# Designing a minibinder for a Pocillopora TCTP domain

A tryptophan on a loop stood out at this site, one of a few aromatic residues on a surface rich in aspartate and glutamate. The target was a TCTP domain-containing protein from the coral Pocillopora, possibly just one domain of it. Every verdict on binding below came from a prediction for the interface, and the structures too were computed, not measured.

Target sequence: MIVYRDLLSNDELFTDSCKMREVDDSVFIEVEGKHTTECTKVDEAMIGGNKSAESYEEESADASTSGVDIVLQNRLAWVDMDKKKYQKYIKAYVAKLVEKLTETKPDYVATFKKKAIPAVKRILDNFDEWDFYRGETDFEGANGMLCILGYREDQTTPYLLFFKDGLLEEKV

Starting binder: QQIIKIFRQLQEFYDQLIQLRIQPFKKDGKGSKKYIILKKLFREIRKAIKRIRKLLRKRRKHRIYRRRKKKKKKKKKKKKK

Backbone model:
Amino acid sequence: MIVYRDLLSNDELFTDSCKMREVDDSVFIEVEGKHTTECTKVDEAMIGGNKSAESYEEESADASTSGVDIVLQNRLAWVDMDKKKYQKYIKAYVAKLVEKLTETKPDYVATFKKKAIPAVKRILDNFDEWDFYRGETDFEGANGMLCILGYREDQTTPYLLFFKDGLLEEKV
Amino acid sequence: QQIIKIFRQLQEFYDQLIQLRIQPFKKDGKGSKKYIILKKLFREIRKAIKRIRKLLRKRRKHRIYRRRKKKKKKKKKKKKK
């Protein structure tokens, strides 16, 4: 089993048990999910809280929770985002990836920069269609990847986008 | 409390609509009136869920802020010794 971790935060994001493909000229890994119902309370991750923070425990212990399976299983935390904040975030995040690639794959840096431009443009051009999530412990919002939740054309099938070059593979 | 219940109910409703697999509306194609209306409904429900998430997050930030202030006051008292 391969665990995909955030290169910068080391949070677990998804595993190879999911349906995956590379999209946007291999800038993103697209992971298809499904809507599911789990027996649990509304937890802090659903509203952008952190695991170590106070939870909403006033509801019934037997209450079910609905959501996207990848988000629930990996405890990804919702991020309140708008286009202006995302443009600032993505500029900084891509710069961090370039720094890493310059150290590890210097010959690839130019190719990454070229491919990233249209991939990020696609996110920005359809911005209202996306939701954003971060890893379980990346609660200070600074260092890690924002995972991107979208829906297929049918508006019922969810999927997440992860920057391929922002991932670490861990064999377990 | 009532907001958390509404949030949960909207998520369950959205999930139930998705699980119904509205295939009869899909066979009319992308341009069909029923398909367009249904896609708009799913989008509007997701927008409502997002608005409620923002409200719950605002309440969460106020609670965290208050707890951090209490921790700083306790740390200040210990340093005075």

The 81-residue binder, rich in lysine and arginine, initially had no reliable placement on the target. Each variant was made from the baseline, the best design up to that point, and compared with it. All mutations were in the binder.

## 1. R43K and R53K

With R43K and R53K, both in helix 2, predicted affinity rose. The binder now settled onto the target: K43 formed a salt bridge with target E129 and leaned on Q155, while K53 lay against target W78. Both swaps kept the positive charge, so lysine's slimmer tip may have fitted better, though neither was tested alone. The pair became the baseline.

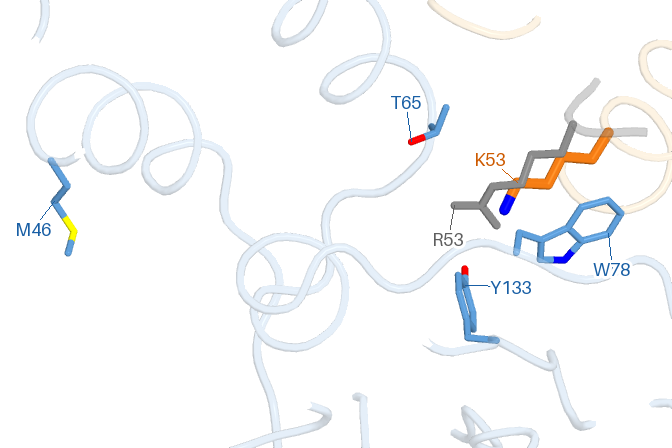
R53K near target W78 and Y133, with the old side chain in gray, the new one in orange and target residues in blue. Only one of the repeated predictions is pictured each time, with dashes for its possible hydrogen bonds; the description keeps to bonds found in a majority of the models.

## 2. F25Q

F25Q, in the loop between the helices, was expected to help and was kept. Neither side chain held a steady contact with the target. Nearby, binder P24 met target D154 and binder K30 paired with target E153, while binder K39 left D154. The benefit was probably indirect, perhaps through the way the loop sat.

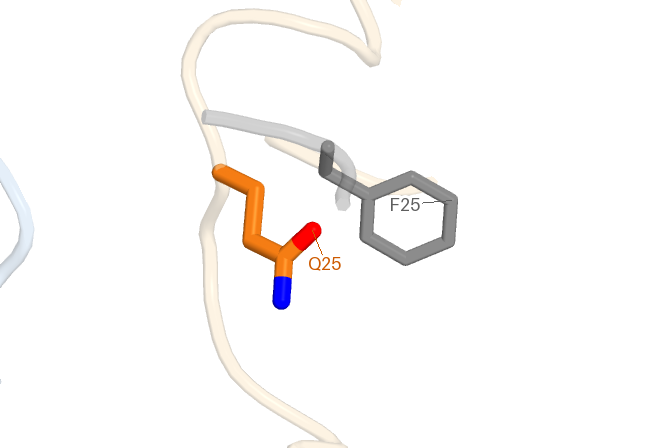
F25Q, with no target residue close enough to be drawn.

## 3. Q23L, R46Y and R60F

Q23L, R46Y and R60F made a far poorer predicted binder, which could no longer be placed reliably. Loop residue Q23 had only grazed target T156, and R60 had no steady partner. R46 in helix 2, however, had rested on target Y151 and hydrogen-bonded to both the backbone and side chain of Q155. That made R46Y the likeliest cause, and the baseline stayed.

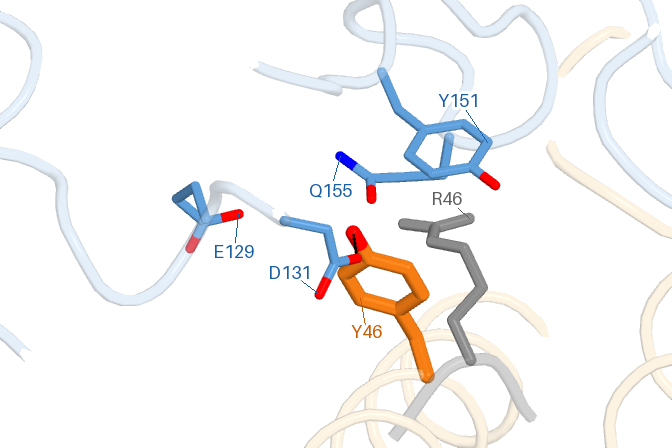
R46Y beside target E129, D131, Y151 and Q155.

## 4. K43S and R57I

Predicted affinity fell with K43S and R57I in helix 2, and both were dropped. S43 traded lysine's contact with target Q155 for a hydrogen bond to E129. I57 touched target W78 but lost arginine's salt bridge to E140. The binder shifted and picked up other contacts, which apparently did not make up for removing two positive charges facing an acidic surface.

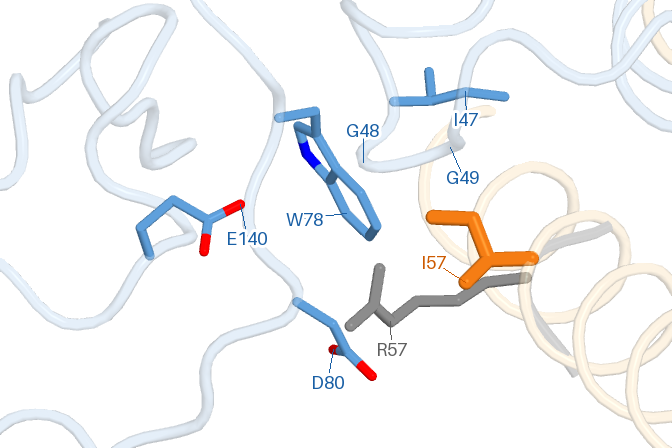
R57I near target W78, D80 and E140.

## 5. Y14R and R67E

Y14R and R67E were predicted to boost binding and joined the baseline. In helix 1, R14 lay against target H35 as tyrosine had. In helix 2, E67 gave up a salt bridge to target E54 and only brushed S52. The gain may have arisen elsewhere: binder K43 and R46 both paired with target E129, and binder F42 reached Q155, although R46 lost its bond to that residue's backbone.

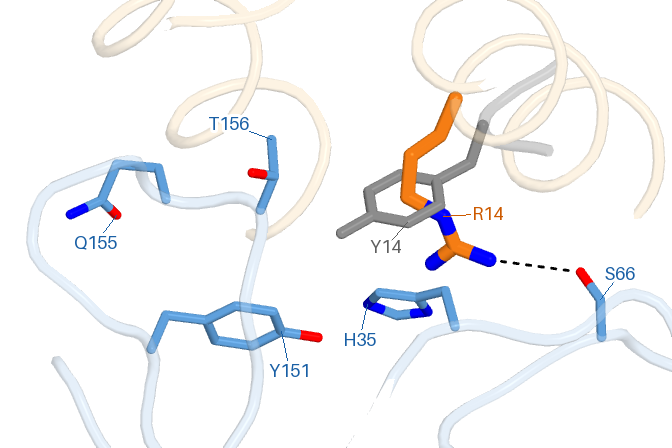
Y14R near target H35, S66 and T156.

## 6. K43Q and R46M

Together, K43Q and R46M were expected to hurt badly, and they were discarded. No dependable binding position remained. Both original side chains had formed salt bridges with target E129, and R46 had also engaged Y151 and Q155. Glutamine and methionine are long but neutral, suggesting that length alone was not enough at this patch.

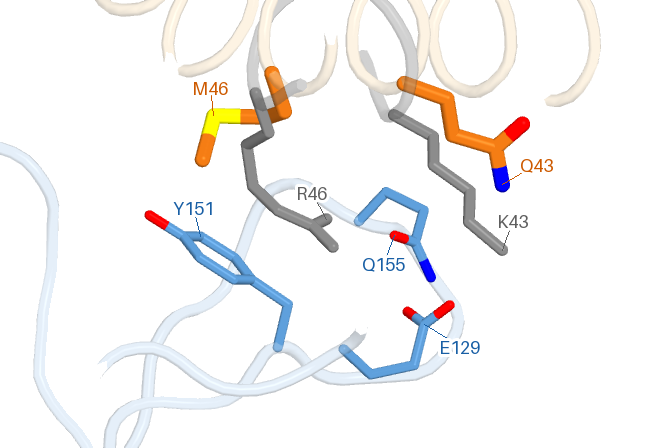
R46M and K43Q laid onto the earlier design's pose, beside target E129, Y151 and Q155.

## 7. R46Y and E67P

R46Y returned alongside E67P, and predicted affinity fell sharply, leaving the baseline unchanged. The binder's placement was again uncertain. Tyrosine could not reproduce the salt bridge from R46 to target E129. E67 had little contact to lose, but proline could have disrupted helix 2, so either mutation might have contributed.

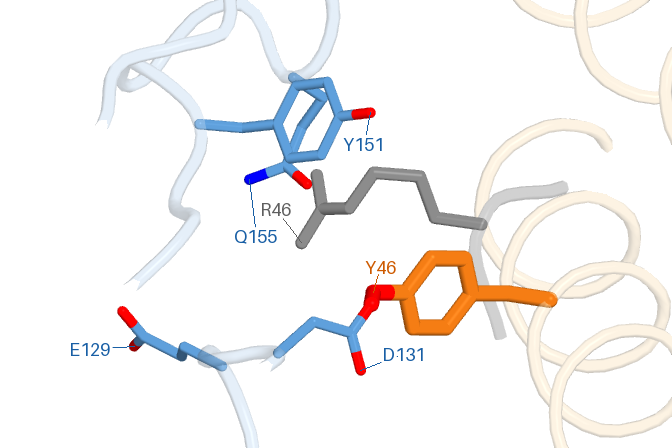
R46Y with target E129, D131, Y151 and Q155 around it.

## 8. I3L, K39R and K43I

The combination of I3L, K39R and K43I was predicted to diminish binding greatly and was set aside. Position 3 in helix 1 had no steady partner before or after. In helix 2, the salt bridge from position 39 moved from target E153 to E129, while I43 lost lysine's bridge and merely skimmed target D128 and E129. Binder R46 and R66 also lost their bridges, to target E129 and E54 respectively.

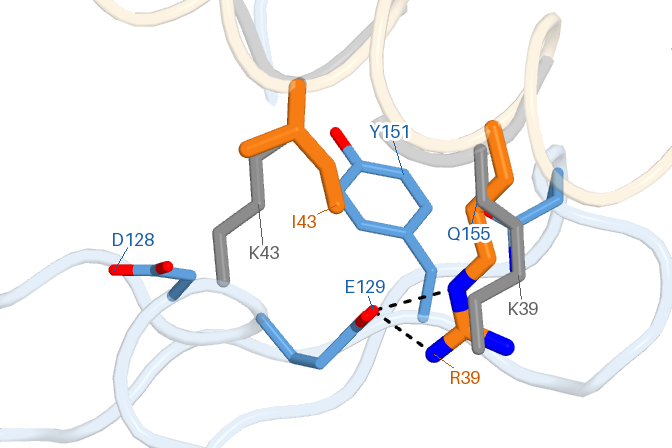
K39R and K43I near target D128, E129, Y151 and Q155, with the old binder laid onto the new pose.

## 9. K34E and R59Q

K34E with R59Q gave a poorer predicted binder and was not kept. Position 34 had no steady contact in either form, and Q59 lost arginine's light touch on target E54 and E58. The binder shifted, separating its R63 from target S55 and E58 and its I4 from E57. Making helix 2 less positive may have loosened its hold on the target's acidic helix.

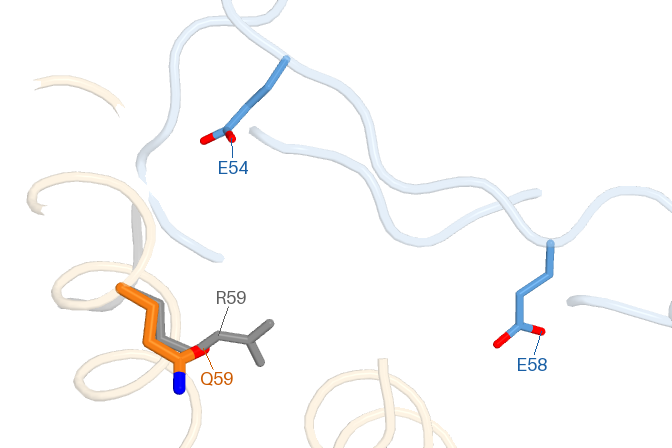
R59Q beside target E54 and E58.

## 10. K50L and K54Q

After K50L and K54Q, predicted affinity plunged, and the baseline stood. The binder had no trustworthy position. K50 had paired with target D131 and hydrogen-bonded to the W130 backbone, while K54 had lain against target W78 and paired with D80. Lysine offers a hydrocarbon stem and a charged tip, and these neutral replacements probably could not fill both roles.

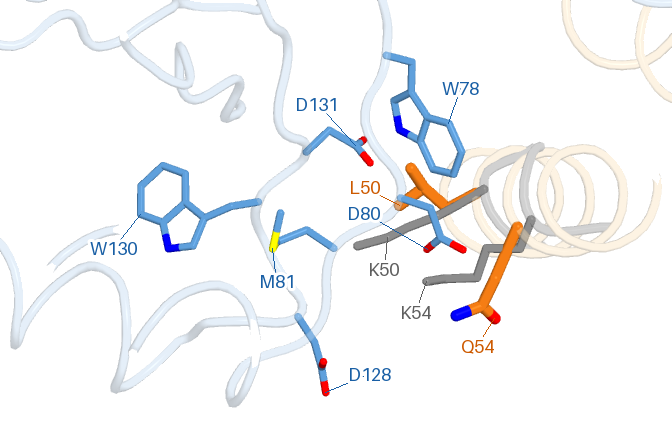
K50L and K54Q laid onto the earlier design's pose, near target W78, D80, W130 and D131.

## 11. Q19P and K43I

Q19P and K43I were expected to hurt severely and went no further. The complex could not be modelled with confidence. Isoleucine removed the charge that had paired K43 with target E129. Q19 had no steady target contact, but proline there may have distorted helix 1.

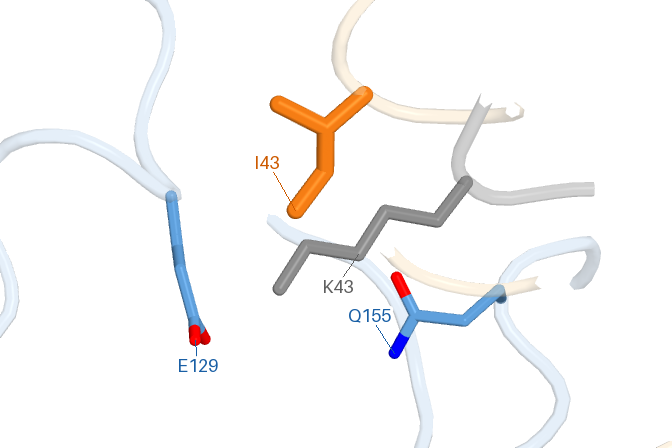
K43I next to target E129 and Q155.

## 12. K39R and K43I

K39R and K43I left predicted affinity about level, so the baseline was retained. R39 kept the salt bridge to target E153 and added a hydrogen bond to its backbone, and I43 rested on target Q155. Binder Y35 also engaged E153, perhaps helping offset lost salt bridges from binder positions 30, 43 and 46.

A charge at 43 was therefore dispensable in this setting. Variant 8 differed only by I3L, which implicated that mutation in its large drop, although the contacts at position 3 did not explain why.

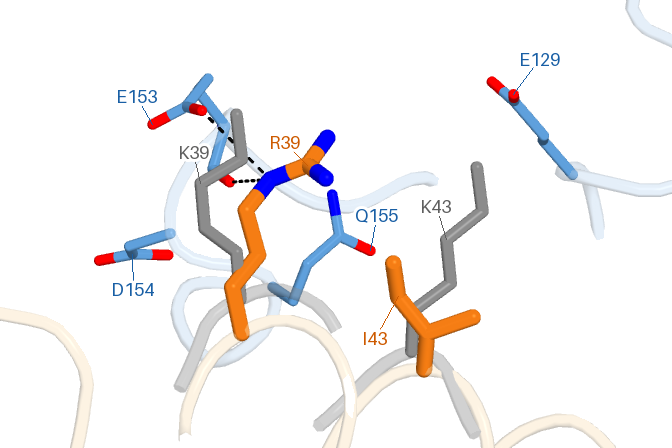
K39R and K43I near target E129, E153, D154 and Q155.

## 13. F42M and R63H

F42M and R63H were predicted to diminish binding and were rejected. M42 touched target Q155 and T156 just as phenylalanine had. H63, shorter and mostly neutral, lost all of arginine's contacts, including a hydrogen bond to target S55 and a salt bridge to E58. The binder shifted, and its R66 parted from target E54. R63H seemed the likelier cause.

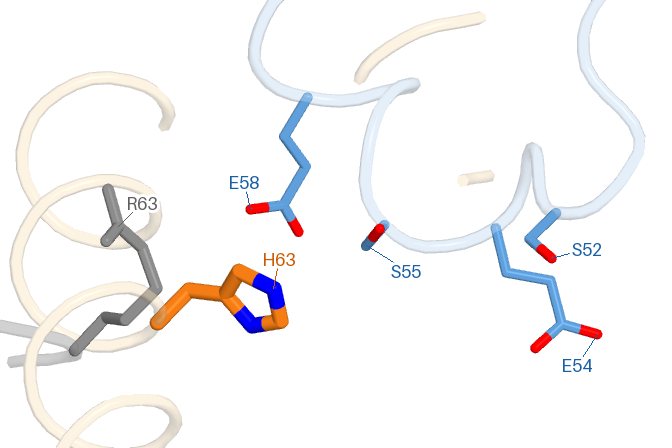
R63H near target S52, E54, S55 and E58.

## 14. F7L and R60E

Predicted affinity fell with F7L and R60E, and neither was carried forward. L7 lost phenylalanine's faint contact with target A61 and T65. Binder position 60 went from grazing target E58 to grazing S55, and the binder moved, losing contacts at its I4, P24 and K30. A new negative charge beside the target's glutamates may have been repelled.

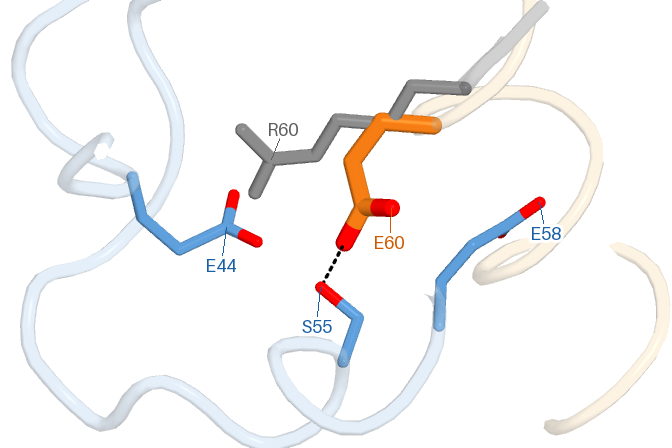
R60E near target E44, S55 and E58.

## 15. Q11E and R21L

Q11E and R21L, both in helix 1, produced a better predicted binder, which became the baseline. E11 hydrogen-bonded to target S64, replacing glutamine's bond to the S66 backbone. L21 settled against target T156, where arginine had made no steady contact. Binder I4 and R8 also reached target S60. Helix 1 seemed better seated, with its new carboxylate accepting a bond from a neutral serine.

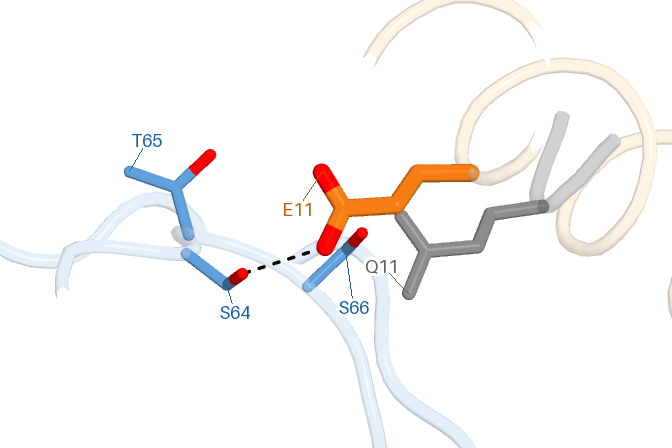
Q11E beside target S64, T65 and S66.

## 16. K39R, R63A and Y65R

With K39R, R63A and Y65R, predicted affinity fell steeply, and the baseline held. Position 39 still touched target D154, and position 65 had no steady partner either way. A63 lost arginine's contacts with target E54 and S55 and its salt bridge to E58, while binder I4 left target S60 and A61. As in variant 13, the loss of R63 was the most plausible explanation.

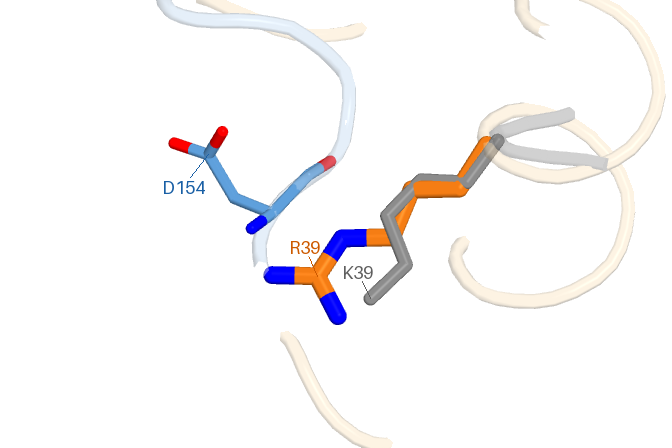
K39R next to target D154.

## 17. Q1R

Q1R alone was expected to hurt greatly and was not adopted. At the binder's N-terminus, glutamine had rested against target E57, whereas arginine hydrogen-bonded to it through the binder's backbone, without a salt bridge. Binder R14 also lost its bond to the target S66 backbone. These small changes did not readily explain so large an effect.

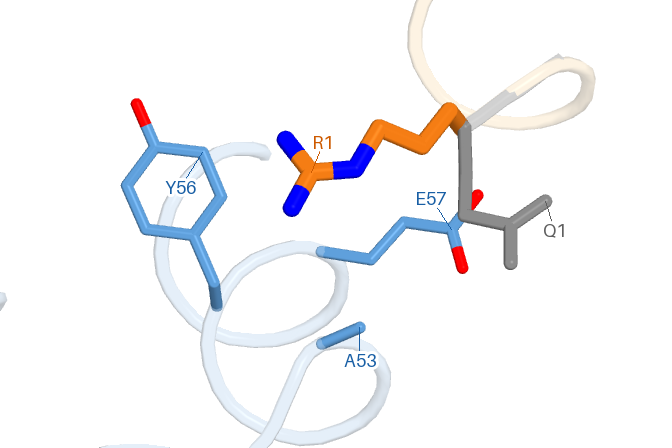
Q1R near target A53, Y56 and E57.

## 18. I18H, K39R and F42L

I18H, K39R and F42L were predicted to boost binding and were kept. H18 retained isoleucine's contacts with target H35 and T156, and R39 added Q155 to its contact with D154. The smaller L42 kept target Q155 but withdrew from H35 and T156. That may have made room for helix 1, since binder R14 and D15 now engaged H35 and binder I22 reached T156. No single mutation could be credited.

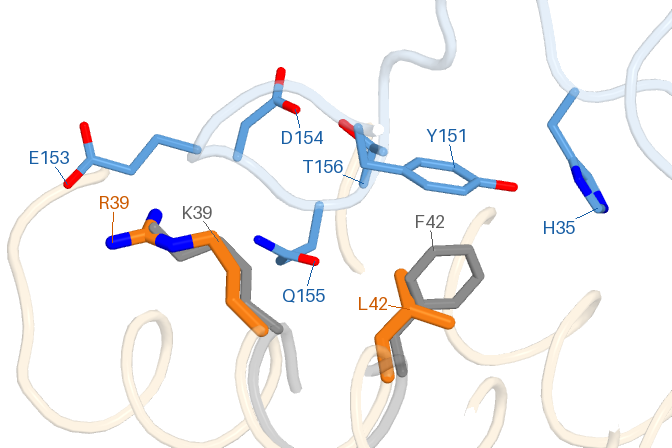
F42L and K39R near target H35, D154, Q155 and T156.

## The resulting design

Variant 18 was the best overall, a far better predicted binder than the start, with a confidently modelled interface. It carried Q11E, Y14R, I18H, R21L, F25Q, K39R, F42L, R43K, R53K and R67E.

Final binder: QQIIKIFRQLEEFRDQLHQLLIQPQKKDGKGSKKYIILRKLLKEIRKAIKRIKKLLRKRRKHRIYRERKKKKKKKKKKKKK

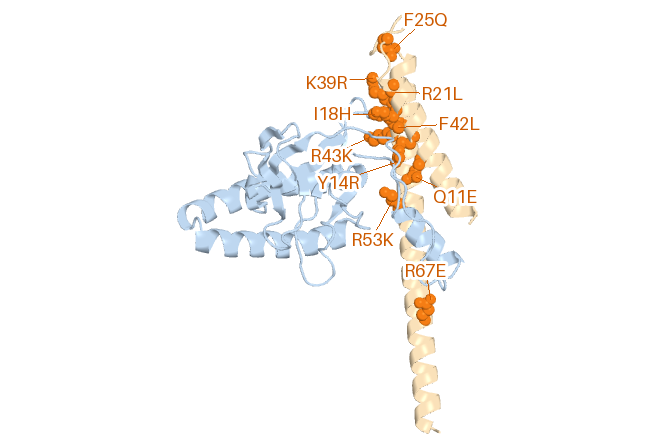
The whole final complex, with the target in pale blue, the binder in pale orange and side chains that differ from the start as orange spheres.

## What the predictions favored

The predictions favored long, positive side chains along helix 2. Binder R46 engaged target Y151 and Q155, and K50 paired with target D131. Binder K53, K54 and R57 lay against target W78, the last two also pairing with D80 and D62 respectively. Farther along, binder R59, R60, R63 and R66 met the target's acidic helix at E54, E57 and E58. Every variant that replaced R46, K50, K54, R57, R59, R60 or R63 lost predicted affinity, though each also carried other mutations. Position 43, facing target E129, was more negotiable.

Helix 1 called for more varied chemistry: hydrophobic I4 and F7 against target A61, hydrogen-bonding side chains at binder positions 8, 11, 14 and 15 for target S64, S66 and H35, and H18, L21 and I22 around target T156. Polar glutamine was preferred to phenylalanine at binder loop position 25.

The predictions argued against neutralizing the binding face of helix 2, putting proline in either helix, or making the N-terminal mutations Q1R and I3L. They favored positive charge where it could reach a specific target partner, and did not reward it simply for being near an acidic surface.